The starting design is a 64-residue minibinder of three helices, modelled against DNA-binding protein HU from Rhodobacterales. Its first helix lies across the target's N-terminal helices, its third runs along the target's strands and C-terminal helix, and its second touches the target near the N terminus.

Target sequence: MGKLNYSGLIRAIAEETSQSQEAVKAVLSALTEQIIKAAEGGSDTTIPGLGVFKRSERAARKGRNPSTGVEIEIAASSSLSFKPAKAAKDRLNA

Starting binder sequence: SISPEEKKTLVGFLAAILEEAAKNKSEKAKEKVEETIEAMEKADTVEEIAEIFNKGMEAIAEES

Structure prediction before any mutation:
Amino acid sequence: MGKLNYSGLIRAIAEETSQSQEAVKAVLSALTEQIIKAAEGGSDTTIPGLGVFKRSERAARKGRNPSTGVEIEIAASSSLSFKPAKAAKDRLNA
Amino acid sequence: SISPEEKKTLVGFLAAILEEAAKNKSEKAKEKVEETIEAMEKADTVEEIAEIFNKGMEAIAEES
């Protein structure tokens, strides 16, 4: 399902650059992998005009089991996050 | 609101990142990817899309 949107992106780039879809897919797959790898290593990836991909961390915190009301520990976690650039928000939300 | 064509492009790229992150993870993580993509497709602004993506990535990171 989400792959249809990605396939459309590959096709559009291939047409614009006169590259094969296979070559474009290889480049975009490498880009997505590098964005994730950079975040895992604590580095940001800034794409001018679009935004920043970075590592986001949540500290361990207290929660409550809704069934029992007993306080529970929610483990610390980290993940990839995206923060849109102002230019992207202004252009795309216009 | 974001145009339909620009939304498809943004969501498509973010979906590829979600899929890569869940590539070697459980079926439950892959179900979260699908749910996240569907939610992004319904959102009306870039900020909403980004928030949905970020929550989806958090959910995937918590799966094994």

All structures and binding outcomes described here come from computation, not experiment. Each variant makes one or two swaps in the binder and is compared with the working design, the best one up to that point.

## Variant 1: positions 9 and 37

With p.Thr9Tyr and p.Ile37Val, predicted affinity is higher, and both swaps enter the working design. Binder Thr9 only grazes target Leu9, whereas the tyrosine lies against Gly8, Leu9 and Ala12 of that helix. Binder Val37 loosens a contact with target Gly2. The ring plausibly helps by covering the shallow surface left by glycine and alanine, though the swaps are not tested separately.

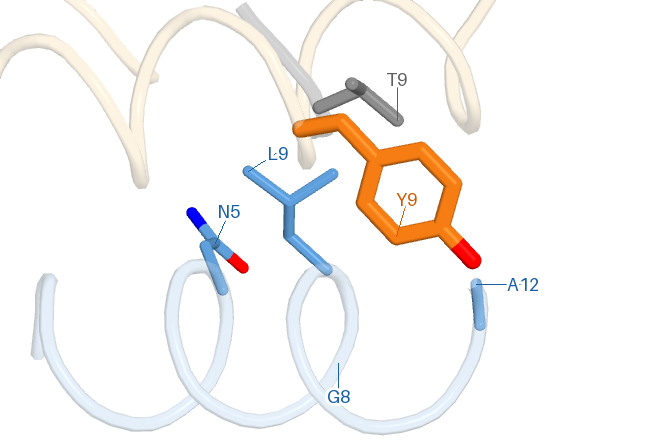
The p.Thr9Tyr swap, with the old side chain gray, the new one orange, and target Asn5, Gly8, Leu9 and Ala12 blue. The close-ups each come from a single predicted structure, whose polar contacts are dashed; the text follows the consensus of the predictions, so the two can differ.

## Variant 2: positions 47 and 58

The pair p.Glu47Lys and p.Glu58Met is predicted to weaken binding and is dropped. Binder Glu47 rests against target Lys89 and hydrogen-bonds to target Asn93; lysine keeps neither contact, perhaps because Lys89 repels it. Binder Met58 gains contact with target Arg58 and Ser77 to Ser79, without rescuing the pair.

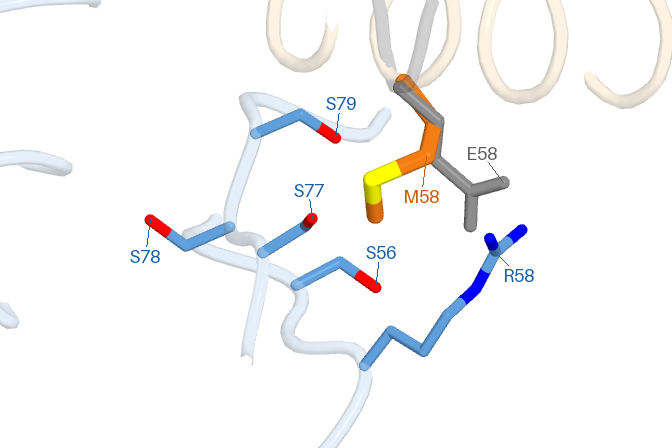
The p.Glu58Met swap beside target Arg58, Ser77, Ser78 and Ser79.

## Variant 3: positions 10 and 20

Combining p.Leu10Met with p.Glu20Lys is computed to be favorable, and both are kept. Binder Glu20 sits close to the like charge of target Glu33. Lysine reverses that charge, hydrogen-bonds to target Ser29 and stretches along Thr32, Glu33 and Ile36. Binder Met10 reaches target Leu92, where leucine only brushes target Leu50. Charge relief and added nonpolar contact may both contribute.

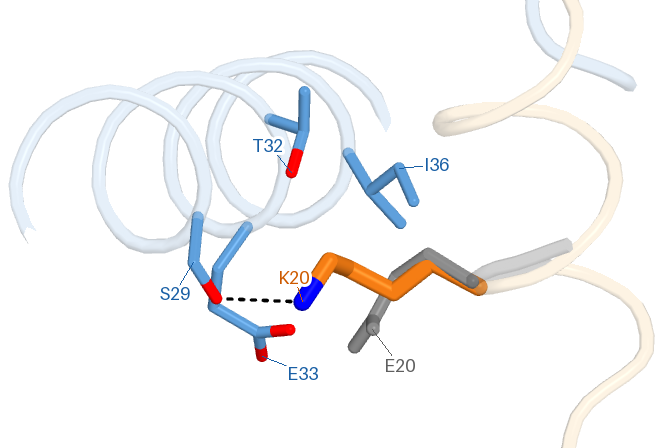
The p.Glu20Lys swap with target Ser29, Thr32, Glu33 and Ile36.

## Variant 4: positions 6 and 16

A design carrying p.Glu6Tyr and p.Ala16Leu is predicted to bind worse and is set aside. Binder Tyr6 touches target Arg91 and Leu92 but cannot reproduce glutamate's salt bridge to Arg91. Binder Leu16 adds contacts with target Leu28 and Thr32. The extra surface may be poor compensation for the lost ion pair.

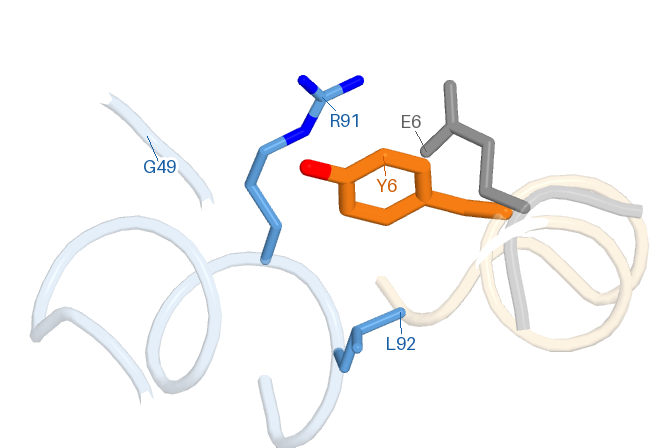
The p.Glu6Tyr swap near target Gly49, Arg91 and Leu92.

## Variant 5: positions 14 and 45

Predicted affinity is essentially unchanged by p.Leu14Phe and p.Thr45Gln, so the working design stands. Either side chain at binder position 14 meets target Phe53 and Phe82. Binder Gln45 adds a hydrogen bond to target Asn93, which may be worth little if it merely replaces bonds to water.

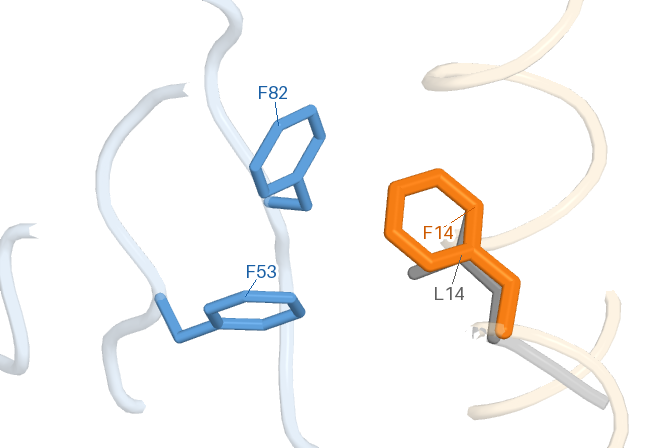
The p.Leu14Phe swap with target Phe53 and Phe82.

## Variant 6: positions 19 and 21

Together, p.Glu19Lys and p.Ala21Lys are disfavored by the calculation, and neither is kept. Binder position 19 stays at the fringe of the interface, while Lys21 gains a salt bridge to target Glu40. Elsewhere, binder Glu41 leaves target Met1 and Gly2 for Asn5. These contacts do not clearly explain the result.

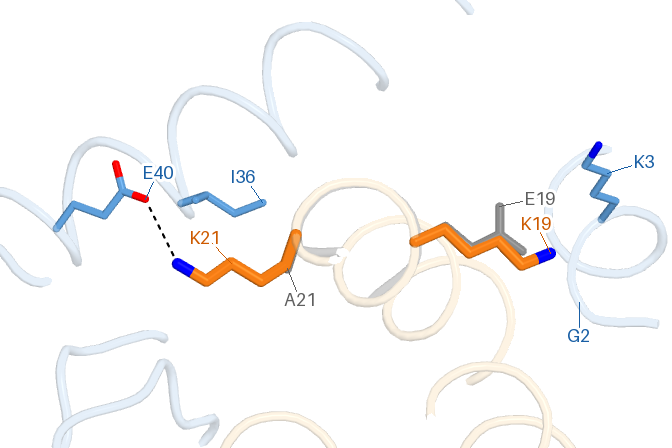
The p.Ala21Lys and p.Glu19Lys swaps with target Gly2, Lys3, Ile36 and Glu40.

## Variant 7: positions 41 and 54

After p.Glu41Val and p.Asn54Met, predicted affinity is far lower, and the pair is rejected. In the working design, binder Glu41 and Asn54 hydrogen-bond to the target backbone at Gly2 and Phe82, respectively. Nonpolar side chains cannot replace these bonds. That is a possible cause, but the variant cannot be placed reliably on the target.

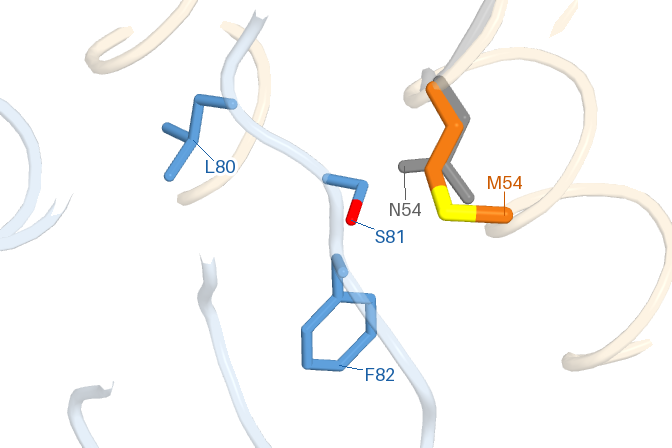
The p.Asn54Met swap, laid onto the earlier design's pose, with target Leu80, Ser81 and Phe82.

## Variant 8: positions 19 and 53

The swaps p.Glu19Gln and p.Phe53Met are computed to be unfavorable and are discarded. The binder's Phe53 nestles against the target's Phe53 and Phe82, whereas methionine only skims Phe82. Binder position 19 has little contact to lose, so disruption of the aromatic cluster is the likelier explanation.

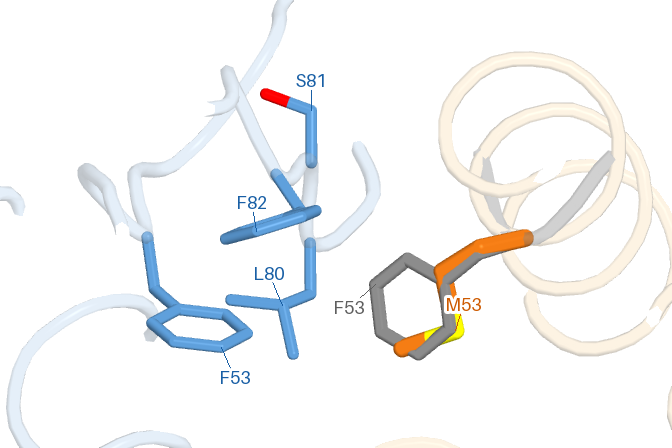
The p.Phe53Met swap facing target Phe53, Leu80, Ser81 and Phe82.

## Variant 9: position 6

On its own, p.Glu6Tyr is predicted to weaken binding, so the binder keeps Glu6. Tyrosine trades the salt bridge with target Arg91 for contact with target Leu92. With no second swap involved, the result suggests that charge pairing is worth more here than added nonpolar surface.

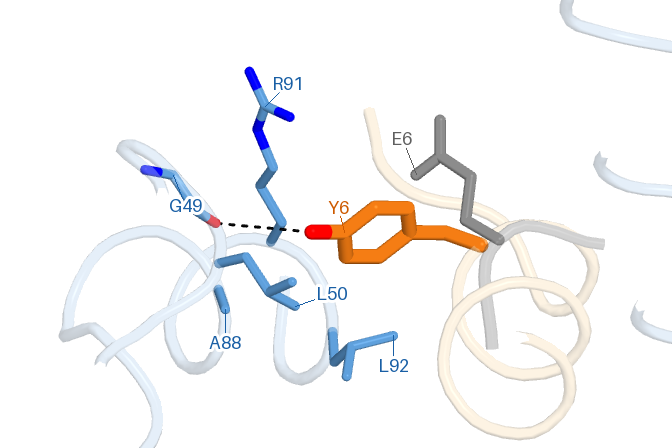
The p.Glu6Tyr swap with target Leu50, Ala88, Arg91 and Leu92.

## Variant 10: positions 8 and 13

With p.Lys8Asp and p.Phe13Asn, the design is predicted to bind far worse and goes no further. Binder Lys8 ordinarily touches target Asn5, and Phe13 fills a pocket of target Leu9, Leu31, Thr32, Ile35 and Phe53. No dependable bound arrangement emerges for the variant. A small polar amide probably suits this greasy pocket badly, although the charge reversal may add to the damage.

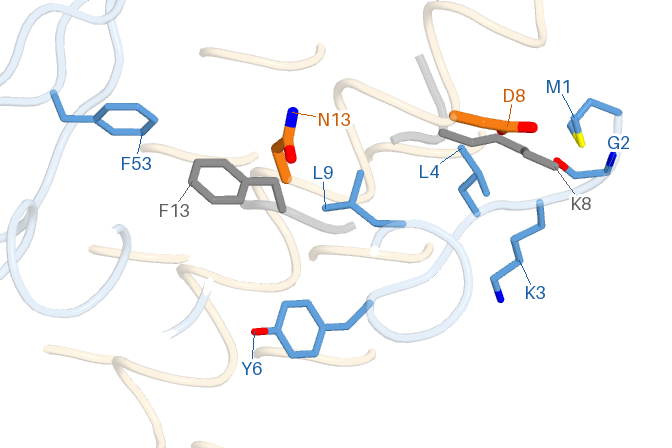
The p.Phe13Asn and p.Lys8Asp swaps with target Met1 to Leu4, Tyr6, Leu9 and Phe53.

## Variant 11: positions 9 and 47

Predicted affinity is lower with p.Tyr9Leu and p.Glu47Asp, and neither is adopted. Binder Leu9 retains contact with the target's Leu9 but leaves its Gly8 and Ala12 uncovered. Binder Asp47 forms a salt bridge with target Lys89 while losing the hydrogen bond to target Asn93. Both replacements are shorter, and either may lack the necessary reach.

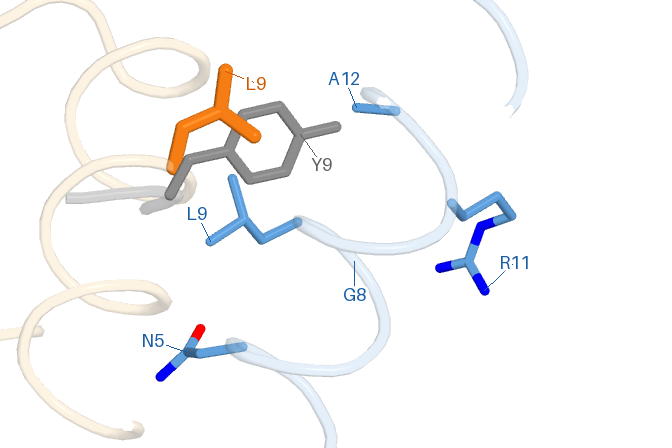
The p.Tyr9Leu swap against target Gly8, Leu9, Arg11 and Ala12.

## Variant 12: positions 46 and 47

The combination of p.Val46Thr and p.Glu47Leu is disfavored by the calculation and left behind. Binder Val46 sits among target Pro84, Lys89, Leu92 and Asn93; threonine, similar in shape but polar, keeps only Pro84. Binder Leu47 gives up target Lys89 and Asn93. Binder positions 2, 6 and 10 also lose contacts, suggesting a generally looser hold on the target's C-terminal helix.

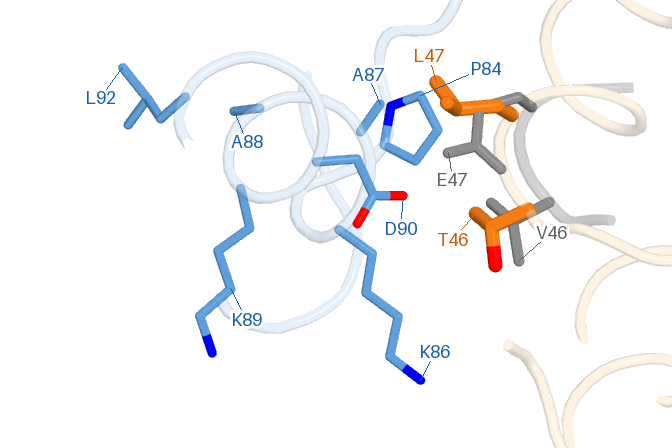
The p.Val46Thr and p.Glu47Leu swaps with target Pro84, Ala87, Lys89, Asp90 and Leu92.

## Variant 13: positions 10 and 45

Introducing p.Met10Asp and p.Thr45Val is computed to be strongly unfavorable, leaving the working design as it is. Binder Asp10 loses methionine's contact with target Leu92, and Val45 loses threonine's with target Asn93. The backbone hydrogen bond from binder Val46 to that asparagine also disappears. Placing a carboxylate among leucines is likely costly, because they cannot replace the water it sheds.

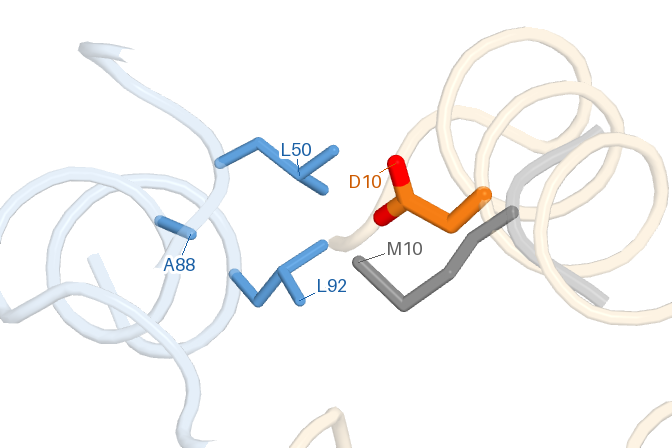
The p.Met10Asp swap near target Leu50, Ala88 and Leu92.

## Variant 14: positions 2 and 13

The pair p.Ile2Glu and p.Phe13Met is predicted to strengthen binding, and both join the working design. Binder Glu2 gives up isoleucine's contacts with target Arg91 and Leu92, but binder Ser3 now hydrogen-bonds to the Arg91 backbone and touches Leu92. Binder Met13 keeps only target Leu31 from the phenylalanine's pocket. Since both swapped positions lose contacts, the gain is hard to explain, unless it comes from the rearrangement at Ser3.

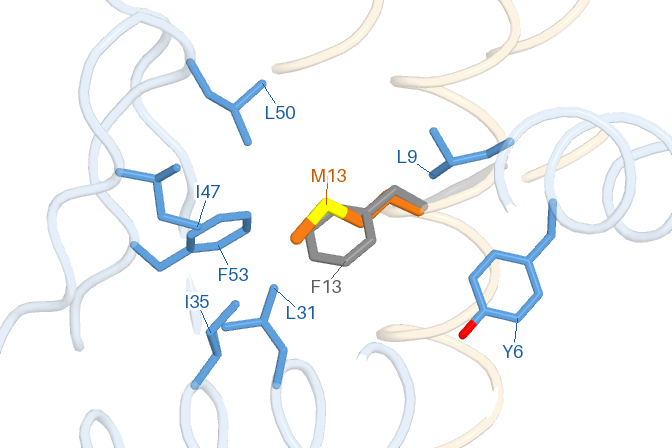
The p.Phe13Met swap among target Leu9, Leu31, Ile35, Leu50 and Phe53.

## Variant 15: positions 9 and 20

Predicted affinity is much lower with p.Tyr9Pro and p.Lys20Gln, so both are dropped. Binder Pro9 scarcely reaches target Leu9, and proline, lacking a backbone NH, may distort the first helix. Consistent with this, binder Ser3 and Glu6 lose their bonds to target Arg91. Binder Gln20 hydrogen-bonds to target Glu33 but forfeits the positive charge and the contacts with target Ser29 and Thr32.

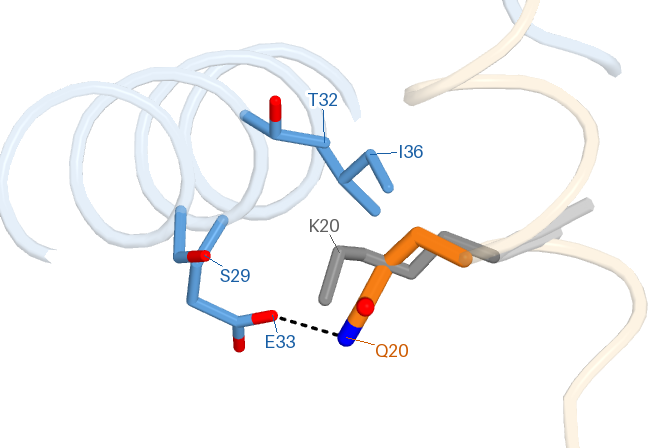
The p.Lys20Gln swap beside target Ser29, Thr32, Glu33 and Ile36.

## Variant 16: positions 8 and 19

A design with p.Lys8Thr and p.Glu19Leu is predicted to bind worse and is not retained. Binder Thr8 touches target Asn5 as lysine does, and Leu19 loses only a glancing contact with target Lys3. Such small changes offer no clear explanation.

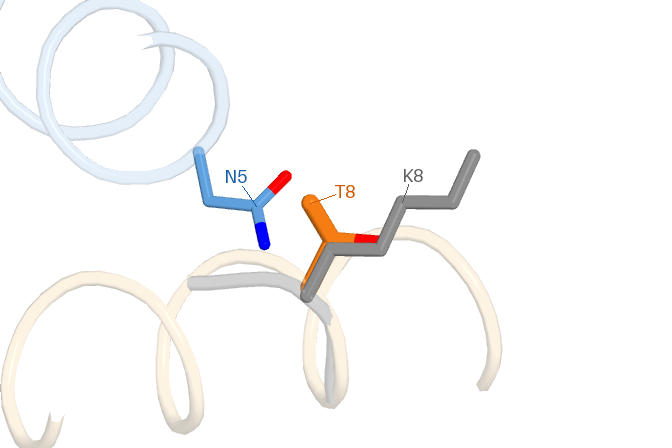
The p.Lys8Thr swap next to target Asn5.

## Variant 17: position 13

The single reversion p.Met13Phe is favored by the calculation and carried forward. Where methionine meets only target Leu31, the ring also engages Leu9, Thr32, Ile35, Leu50 and Phe53, apparently filling the pocket more completely. Binder Met10 regains target Leu92 as well. The working design now differs from variant 3 only by p.Ile2Glu, which points to that swap as the source of the gain in variant 14.

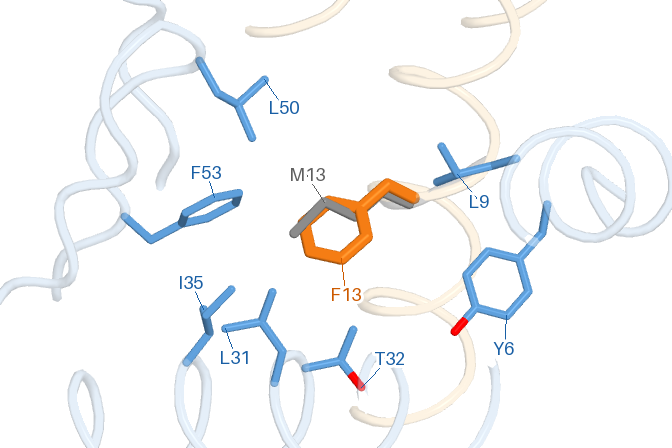
The p.Met13Phe swap among target Leu9, Leu31, Thr32, Ile35, Leu50 and Phe53.

## Variant 18: positions 10 and 37

Pairing p.Met10Gln with p.Val37Ala is computed to be unfavorable, and neither stays. Binder Met10 spans target Leu50 and Leu92, while the more polar glutamine touches only Leu50. Binder position 37 remains marginal to the interface, so position 10 is the likelier cause, though alanine could alter the binder's own packing.

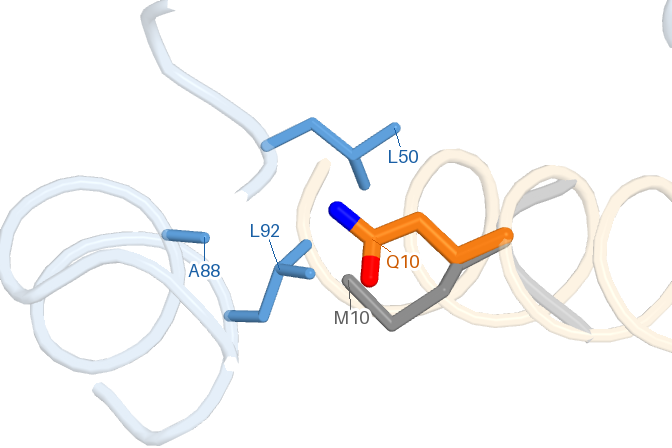
The p.Met10Gln swap with target Leu50, Ala88 and Leu92.

## Variant 19: positions 9 and 13

The swaps p.Tyr9Thr and p.Phe13Leu are predicted to weaken binding greatly and are rejected. Binder Thr9 loses target Gly8 and Ala12, and Leu13 merely brushes target Leu9, Thr32 and Leu50. Removing two rings one helical turn apart probably leaves this face of the binder underpacked, despite new contacts from its Glu6 and Lys7 to target Leu92.

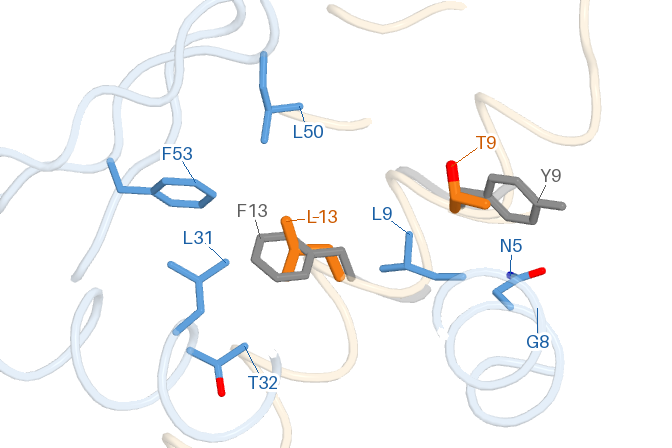
The p.Phe13Leu and p.Tyr9Thr swaps with target Gly8, Leu9, Leu31, Thr32, Leu50 and Phe53.

## What the target asks of a binder

The best design overall is variant 17, which is predicted to bind far better than the start and has a confidently modelled interface. It carries p.Ile2Glu, p.Thr9Tyr, p.Leu10Met, p.Glu20Lys and p.Ile37Val.

Final binder sequence: SESPEEKKYMVGFLAAILEKAAKNKSEKAKEKVEETVEAMEKADTVEEIAEIFNKGMEAIAEES

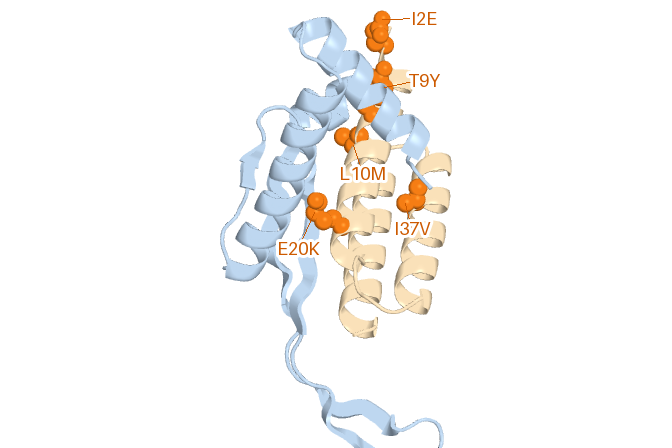
The whole final complex, with the target pale blue, the binder pale orange, and side chains that differ from the start as orange spheres.

The predictions favor a nonpolar center rich in aromatic rings. Binder Phe13 fills the pocket around target Leu31 and Ile35, and the binder's Phe53 joins the target's Phe53 and Phe82. Binder Tyr9 covers target Gly8, Leu9 and Ala12, while binder Met10 and Val46 both meet target Leu92. Of these, only Phe13 is tested alone; the rest are inferred from paired swaps.

Around that center, the predictions favor matched charges and hydrogen bonds. They prefer binder Glu6 opposite target Arg91, Lys20 beside target Glu33, Glu47 at target Lys89 and Asn93, and Asn54 at the backbone of target Phe82. They also prefer glutamate to isoleucine at binder position 2, although it makes no lasting contact.

The changes to avoid, by these calculations, are polar or charged groups in the nonpolar center, smaller replacements for its rings, proline within the first helix, and nonpolar replacements for side chains that bond to the target backbone. An added contact is not enough in itself, since several variants gain one without any rise in predicted affinity.